Designing a nanobody against YukD

A tyrosine on a helix, one turn from a lysine, marks this site on YukD, a protein of the WXG100 secretion system (Wss) from Eubacteriales. The binder is a 124-residue nanobody.

Target sequence, possibly a single domain: MNEEKIIMTLHIHKTNQYVDIEVPLNISANELIYSLCKGYHLDIDLNDISQRHLKTENPIALLKGDKLISEFNLRDGTKINYTR

Starting nanobody: QVQLQQSGGGLVQAGGSLRLSCAASGRTSRILLDGWFRQAPGKEREFVGGIIRALRLTTYADSVRGRFTISRDDAKATVYLQMNSLKPEDTAVYYCATEVRDESSPEFKFPFIWGQGTQVTVSS

The two are predicted to dock like this:
């Protein structure tokens, strides 16, 4: 694997939509949160640190802060559950 | 620091096409979003469309969807706005802009860096 990406699934619970996304491993959780908000119009107040996170399964993780995506031990098929 | 240099623009007949370019230099790895905006005389600046870098996702304002296409050439660090089926109401000064990651701030801030603007005039 010469690519620095994983394939994640964004599950938008309000509309029951599943979107496959290519996520670079060398971006921060904050950058991923920003990008998903801009691309899929998520209702996260990016200026409110208590909202600036995303929860995953497979594995269960809390994506937040300036940690790189590579540091969360995620894998292809990890699902981000957006429940707002 | 990121700098943006625009090119393209000019006068074109209604129904015609133009391609605008926005070349980025400097710390371009910090760019999160490549955007295009426009401002017509007497109006507020409005978003035209942009590329969300991390997701490779392009989004457009409803007024230009289907007529404008945004693309990026990574090797040249250049973003393009291809404008087709132009209408007189597309007449405006067009700006490219980027939101960049601010690594020096503890707050969640993504300041915009703006290009110099280029005039597009669509005659009827």
């Amino acid at each position: 694997m010469n690519e620095e990406k994983i394939i994640m699934t964004l599950h938008i619970h309000k509309t029951n939509q599943y979107v496959d996304i290519e996520v670079p491993l060398n971006i921060s959780a904050n950058e991923l949160i920003y990008s998903l908000c801009k691309g899929y119009h998520l209702d996260i107040d990016l200026n409110d640190i208590s909202q600036r996170h995303l929860k995953t399964e497979n594995p269960i993780a809390l994506l937040k802060g300036d940690k790189l995506i590579s540091e969360f031990n995620l894998r292809d098929g990890t699902k981000i559950n957006y429940t707002r | 620091q990121v700098q943006l240099q625009q090119s393209g623009g000019g006068l074109v007949q209604a129904g015609g096409s133009l391609r605008l370019s926005c070349a980025a230099s400097g710390r371009t790895s910090r760019i999160l979003l490549d955007g295009w905006f426009r401002q017509a005389p007497g109006k507020e600046r409005e978003f035209v469309g942009g590329i969300i870098r991390a997701l490779r996702l392009t989004t457009y304002a409803d007024s230009v969807r289907g007529r404008f296409t945004i693309s990026r050439d990574d090797a040249k660090a250049t973003v393009y706005l291809q404008m087709n089926s132009l209408k007189p109401e597309d007449t405006a000064v067009y700006y490219c802009a980027t939101e960049v990651r601010d690594e020096s701030s503890p707050e969640f801030k993504f300041p915009f860096i703006w290009g110099q603007g280029t005039q597009v005039t669509v005659s009827s």

All structures here are computed, and every verdict on binding is a prediction drawn from the modelled interface, not a measurement. Numbering runs sequentially along each chain, without an antibody scheme. Mutated residues belong to the binder, and the residues they touch belong to the target. The starting nanobody is the first running best.

Design 1. Arginine goes in place of Leu33, which grazes target Tyr34; leucine in place of Ile52, which contacts Ser35 and Lys38; and tyrosine in place of Phe108, which contacts Asn30, Leu46 and Arg52. The predicted outcome for engagement of the target is a loss. Leu52 adds Tyr34, and Tyr108 shifts toward Ile49 and Asp66. Arg33 lands near target Lys38, so charge repulsion may contribute.

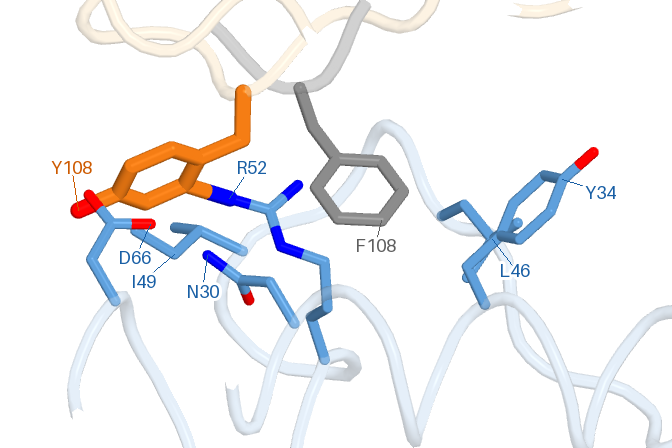
Tyrosine in place of Phe108 near target Asn30, Leu46, Ile49, Arg52 and Asp66, with the old side chain gray, the new orange and the target blue. The close-ups each come from a single predicted structure, whose polar contacts are dashed; the description keeps to bonds found in a majority of the models.

Design 2. Phenylalanine goes in place of Leu33, proline in place of Leu55, and valine in place of Phe108. Leu55, in CDR2, rests on target Ser35 and Leu36. With these mutations, binding is likely to be far poorer. No reliable pose emerges. Proline could distort the loop, but its effect is not isolated.

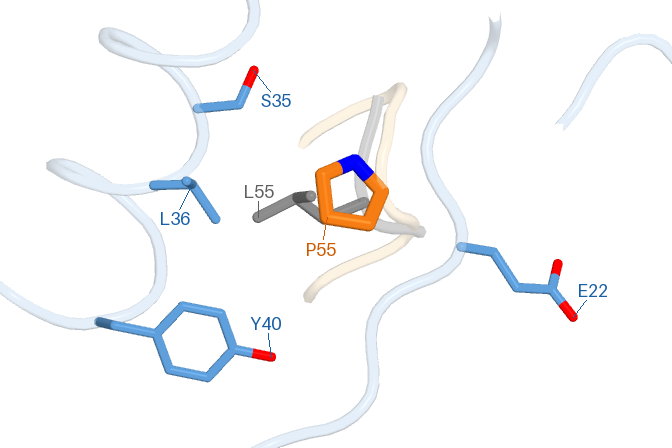
Proline in place of Leu55, overlaid on the earlier pose, near target Ser35 and Leu36.

Design 3. Tryptophan goes in place of binder Leu32, which touches target Glu31 and Tyr34; aspartate in place of Phe108; and tyrosine in place of Phe110, another Tyr34 contact. Under these mutations, predicted affinity moves sharply downward. The model cannot place the binder confidently. Burying a charge where a hydrophobic ring sat is one possible cost.

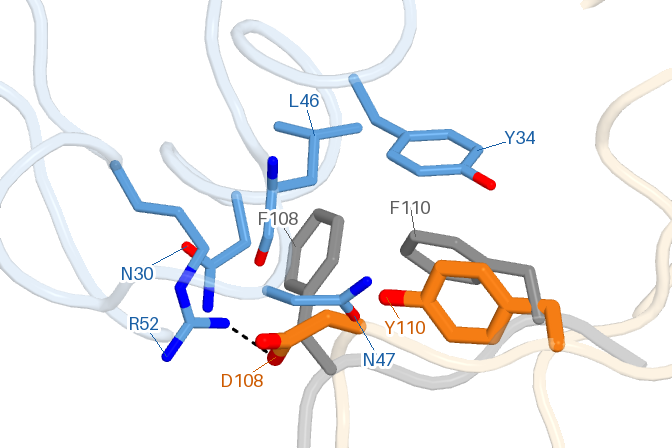
Aspartate in place of Phe108 and tyrosine in place of Phe110, near target Tyr34, Leu46 and Arg52.

Design 4. Valine goes in place of Ile52, against target Ser35 and Lys38. Compared with the running best, this mutation is predicted to enhance affinity. Valine keeps both contacts, and binder Leu33 now reaches Lys38. The shorter side chain may let the helix sit closer. This becomes the running best.

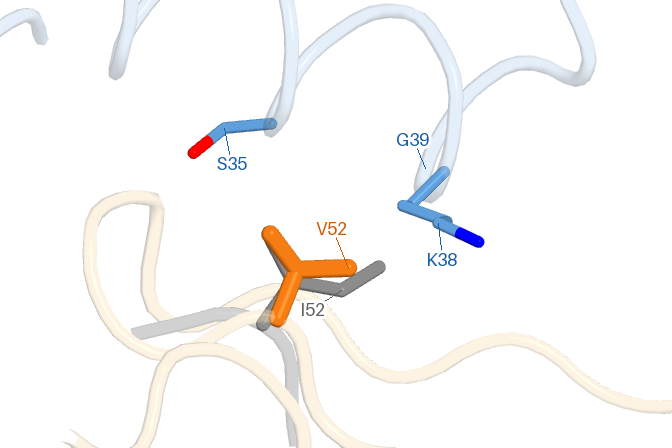
Valine in place of Ile52, beside target Ser35 and Lys38.

Design 5. In CDR3, glycine goes in place of Glu107, serine in place of Lys109, and tyrosine in place of Pro111. Only Lys109 has a steady contact, with target Asn47. The predicted outcome is an improvement. None of the new residues holds a contact, but binder Arg30 gains a salt bridge to Glu31, Leu33 meets Tyr34, and Ala54 meets Ile27. The effect seems indirect, perhaps through loop shape. All three mutations carry forward.

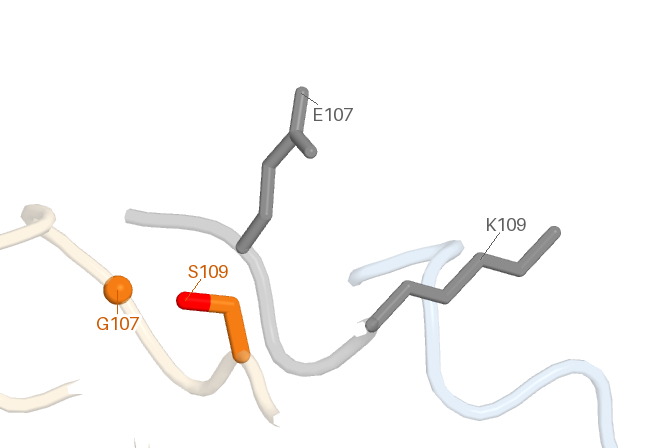
Serine in place of Lys109 and glycine in place of Glu107, with the old binder overlaid on the new pose and no target residue close enough to draw.

Design 6. Tryptophan goes in place of Leu57, which lies on target Gly39 and Tyr40. If this mutation is made, binding is likely to be comparable. The ring adds Ile21 and Leu36, but binder Leu55 loses Leu36 and Thr59 loses its hydrogen bond to target His41. Gains and losses may cancel, and the running best stays.

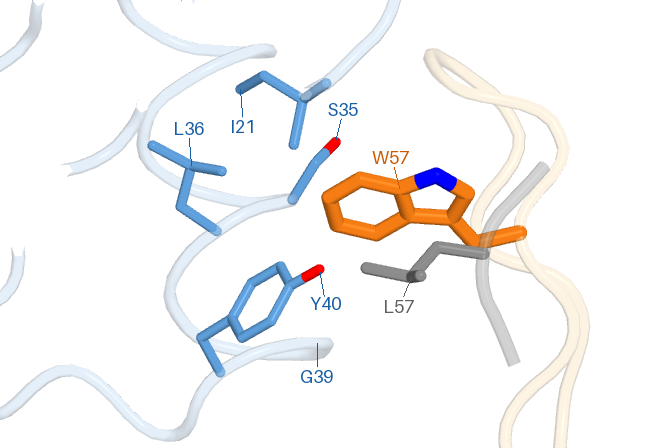
Tryptophan in place of Leu57, among target Ile21, Leu36, Gly39 and Tyr40.

Design 7. Methionine goes in place of Leu57; valine in place of Phe108, now against target Asn30, Tyr34 and Arg52; and tyrosine in place of Phe110, now against Tyr34 and Leu46. Predicted affinity hardly moves. Met57 and Tyr110 preserve their contacts, while Val108 keeps only Arg52. A ring at 108 appears dispensable in this combination, which is not adopted.

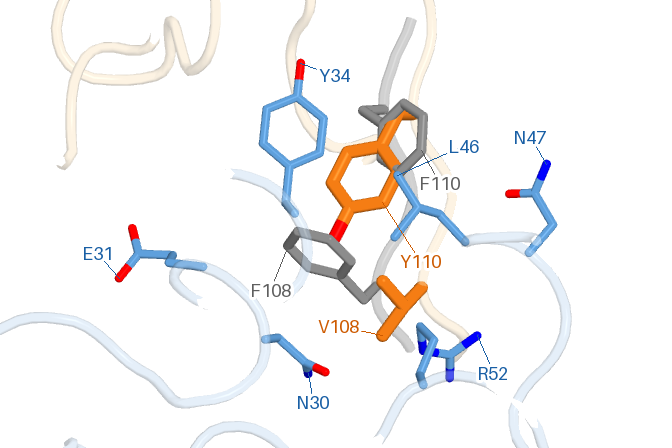
Valine in place of Phe108 and tyrosine in place of Phe110, near target Tyr34, Leu46 and Arg52.

Design 8. Tryptophan goes in place of Glu99, which lies against target Tyr34, hydrogen-bonds to it and forms a salt bridge with Lys38. This mutation is predicted to reduce affinity greatly. No dependable pose remains. A carboxylate can serve both the tyrosine hydroxyl and the lysine charge, which a bulky, neutral indole presumably cannot.

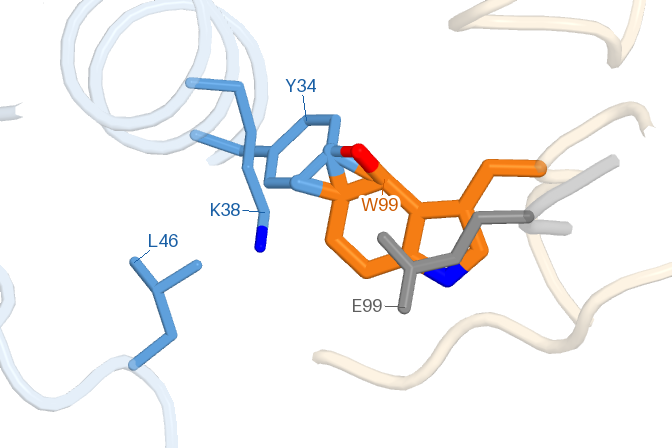
Tryptophan in place of Glu99, near target Tyr34 and Lys38.

Design 9. Asparagine goes in place of Phe108, which covers target Asn30, Tyr34 and Arg52. The computed outcome is a loss. Backbone hydrogen bonds link binder residues 107 and 108 to Arg52, and 110 to Asn47, but the ring's packing and the bridge from binder Arg30 disappear. Polar bonds compete with water and apparently fail to replace nonpolar contact.

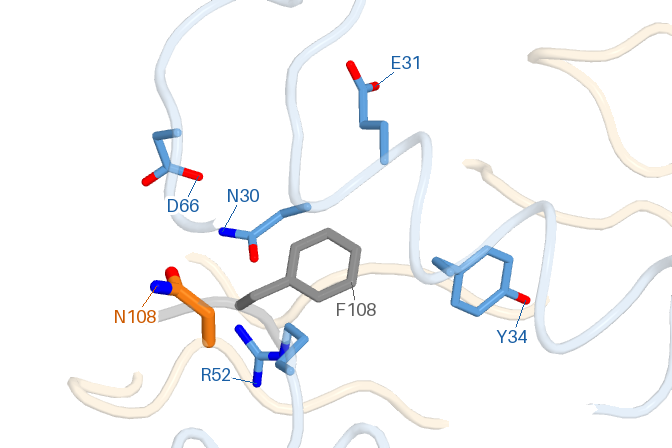
Asparagine in place of Phe108, near target Asn30, Tyr34 and Arg52.

Design 10. Serine goes in place of Arg30, which pairs with target Glu31; isoleucine in place of Val52, on Ser35 and Lys38; and glutamate in place of Gly107, which has no steady partner. Binding is likely to be comparable. The salt bridge goes, Ile52 keeps valine's contacts, and Glu107 gains none. Two earlier mutations are reversed without clear cost, so their value may depend on context. The running best stays.

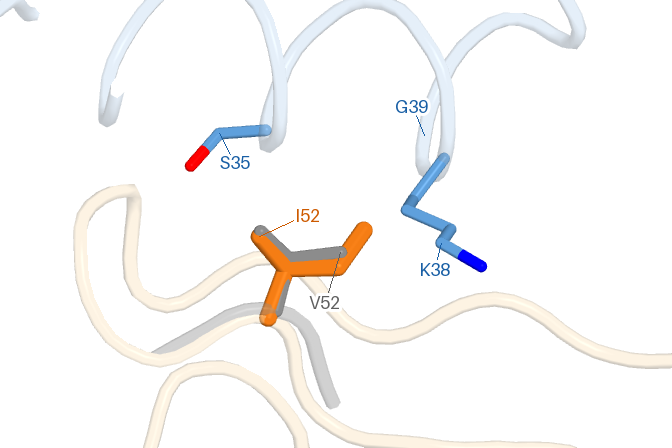
Isoleucine in place of Val52, beside target Ser35 and Lys38.

Design 11. Arginine goes in place of Glu99, the partner of target Tyr34 and Lys38; asparagine in place of Arg101, which pairs with Asp66; and leucine in place of Phe108. Predicted affinity moves steeply downward. Leu108 still packs against the target and Arg99 touches Tyr34, but both salt bridges and the hydrogen bond to Tyr34 vanish. Lost charge pairing is a likely cause.

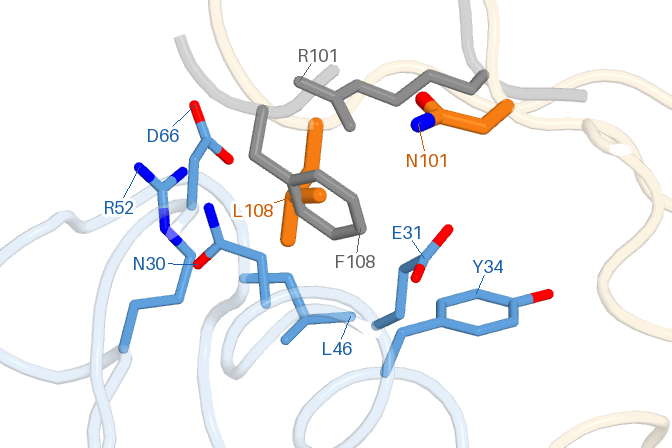
Leucine in place of Phe108 and asparagine in place of Arg101, near target Asn30, Arg52 and Asp66.

Design 12. Phenylalanine goes in place of binder Leu32 and valine in place of Leu33, both Tyr34 contacts, with lysine in place of Thr59, which hydrogen-bonds to target His41. These mutations are predicted to reduce affinity greatly. Phe32 adds Glu31 and Lys59 keeps the bond, but Val33 trades Tyr34 for Lys38, and binder Glu99 loses its packing on Tyr34. A disturbed fit around the tyrosine may be responsible.

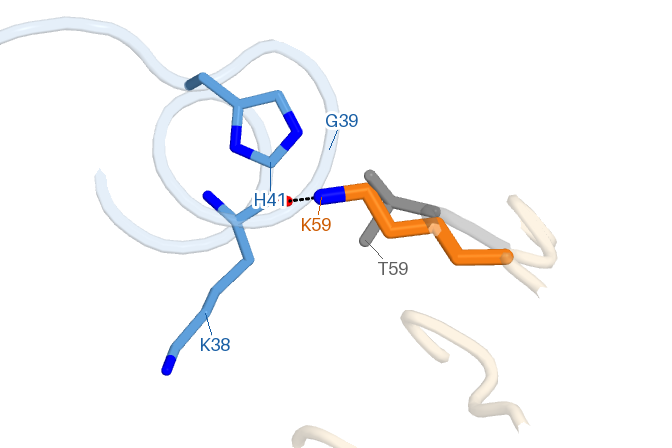
Lysine in place of Thr59, near target Gly39 and His41.

Design 13. Phenylalanine goes in place of Leu55, which sits on target Leu32, Ser35 and Leu36; aspartate in place of Thr59, the His41 partner; and glycine in place of Phe110, on Tyr34 and Leu46. The predicted outcome is a large loss. The model finds no convincing pose. Crowding at 55 and a gap at 110 are both plausible.

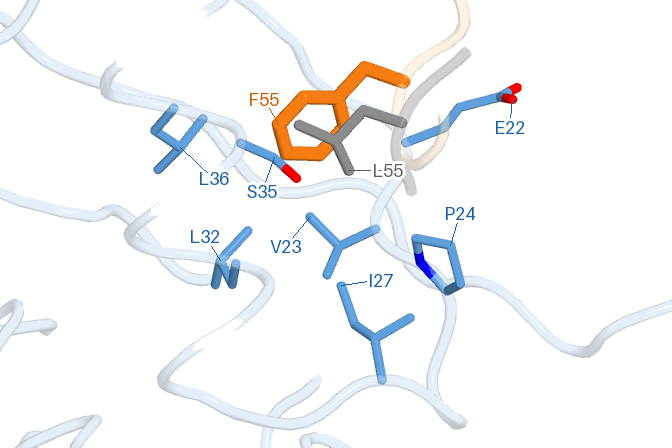
Phenylalanine in place of Leu55, near target Ile27, Leu32, Ser35 and Leu36.

Design 14. Serine goes in place of Arg30, the partner of target Glu31; isoleucine in place of Val52, on Ser35 and Lys38; and tryptophan in place of Phe112, which lacks steady contact. Binding is expected to be comparable. Only Ile52 of the three touches the target, and the Glu31 bridge again seems expendable. Nothing carries forward.

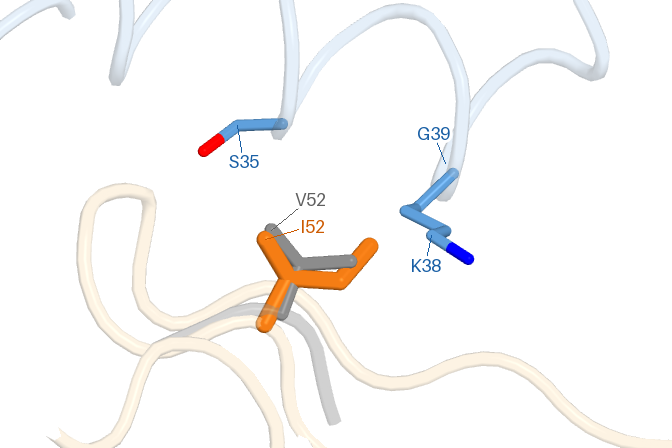
Isoleucine in place of Val52, near target Ser35, Lys38 and Gly39.

Design 15. Asparagine goes in place of Leu55, against target Leu32, Ser35 and Leu36. Under this mutation, predicted affinity falls sharply. No trustworthy pose is found. Asparagine is close to leucine in size, so the likely problem is a polar amide on a largely hydrophobic patch.

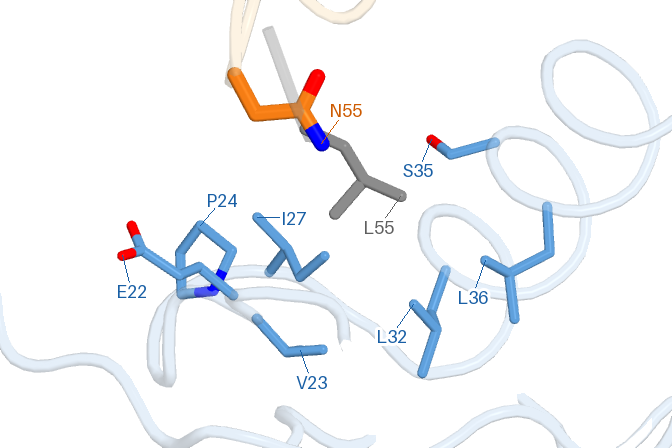
Asparagine in place of Leu55, overlaid on the earlier pose, near target Leu32, Ser35 and Leu36.

Design 16. Tyrosine goes in place of Leu57, on target Gly39 and Tyr40; glutamine in place of Thr59, bonded to His41; and isoleucine in place of Phe110, on Tyr34 and Leu46. The set is predicted to reduce affinity greatly. Tyr57 adds a hydrogen bond to Tyr40, Gln59 switches to the Lys38 backbone, and Ile110 only brushes Tyr34. Poorer coverage of Tyr34 may outweigh the added bond.

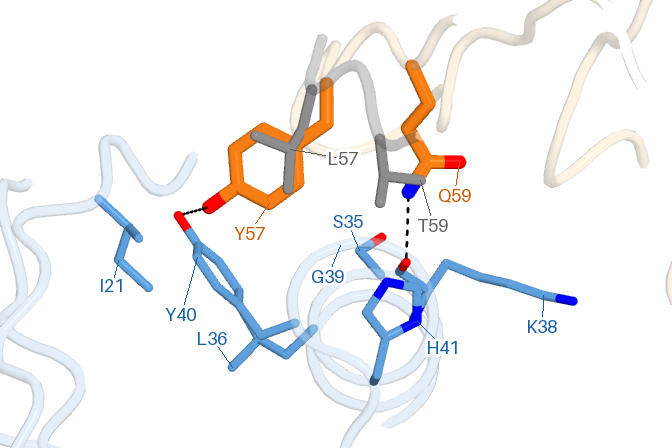
Tyrosine in place of Leu57 and glutamine in place of Thr59, near target Lys38, Tyr40 and His41.

Design 17. Phenylalanine goes in place of Leu57, isoleucine in place of Glu99, and tyrosine in place of Phe110, the last two being contacts of target Tyr34. The predicted outcome is a large loss. Phe57 keeps Gly39 and Tyr40, and Tyr110 keeps Tyr34, but Ile99 makes neither of glutamate's polar bonds. Since similar changes at 57 and 110 were tolerated, suspicion falls on 99.

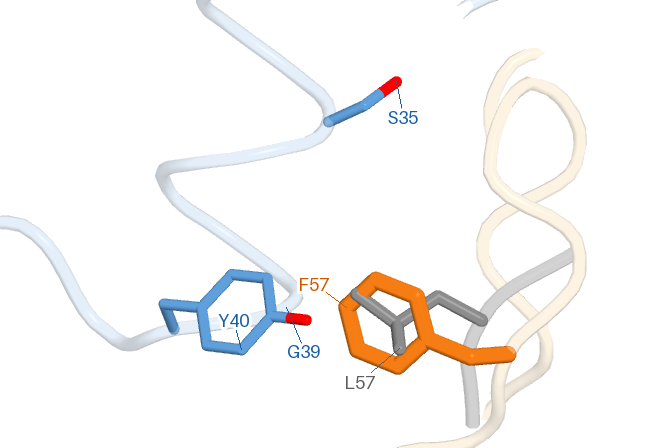
Phenylalanine in place of Leu57, beside target Gly39 and Tyr40.

Design 18. Serine goes in place of Arg30, paired with target Glu31; asparagine in place of Arg56, which has no steady contact; and arginine in place of Phe110, on Tyr34 and Leu46. Binding is likely to be better. Arg110 gives up Leu46 but lies against Tyr34 and hydrogen-bonds to Asn47, while binder Leu55 shifts from Leu36 to Ile21. Arginine's long chain and polar tip may suit this spot, though no mutation is isolated. All three carry forward.

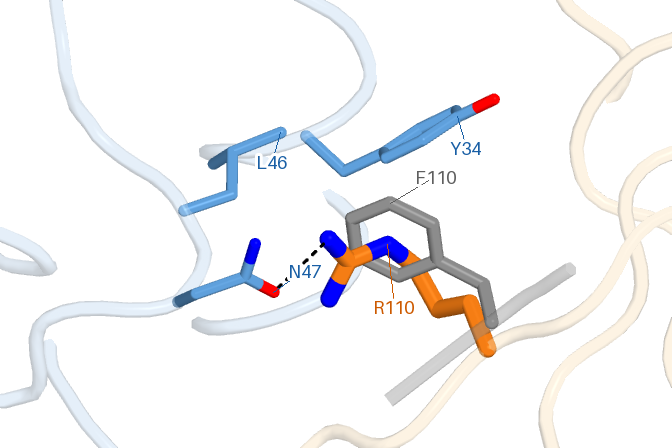
Arginine in place of Phe110, near target Tyr34, Leu46 and Asn47.

Design 18 is the overall best, predicted to bind far better than the start, with a confidently modelled interface. It carries Ser30, Val52, Asn56, Gly107, Ser109, Arg110 and Tyr111.

Final nanobody: QVQLQQSGGGLVQAGGSLRLSCAASGRTSSILLDGWFRQAPGKEREFVGGIVRALNLTTYADSVRGRFTISRDDAKATVYLQMNSLKPEDTAVYYCATEVRDESSPGFSRYFIWGQGTQVTVSS

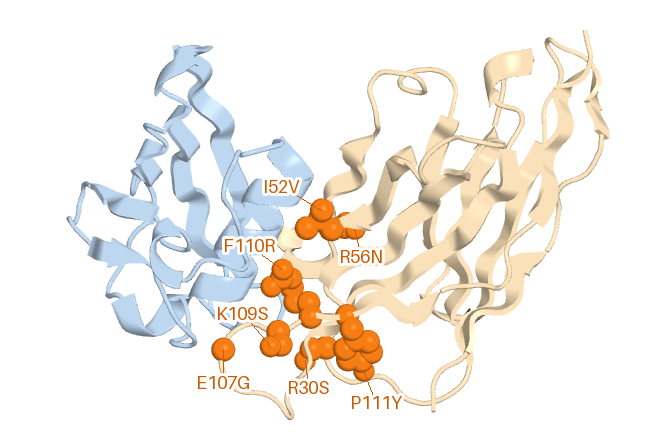
The final complex, with the target pale blue, the binder pale orange and the changed side chains as orange spheres.

The predictions favor a binder that surrounds target Tyr34, using leucines at 32 and 33, a nonpolar residue such as phenylalanine at 108, and arginine or an aromatic ring at 110. They favor glutamate at 99, serving both Tyr34 and Lys38, and the best design also keeps Arg101 paired with target Asp66. In CDR2 they favor compact valine at 52, leucine at 55, a hydrophobic residue of flexible size at 57, and threonine at 59 facing target His41. They disfavor replacing Glu99, putting a small polar residue at 55 or 108 and, less certainly, bringing positive charge near target Lys38.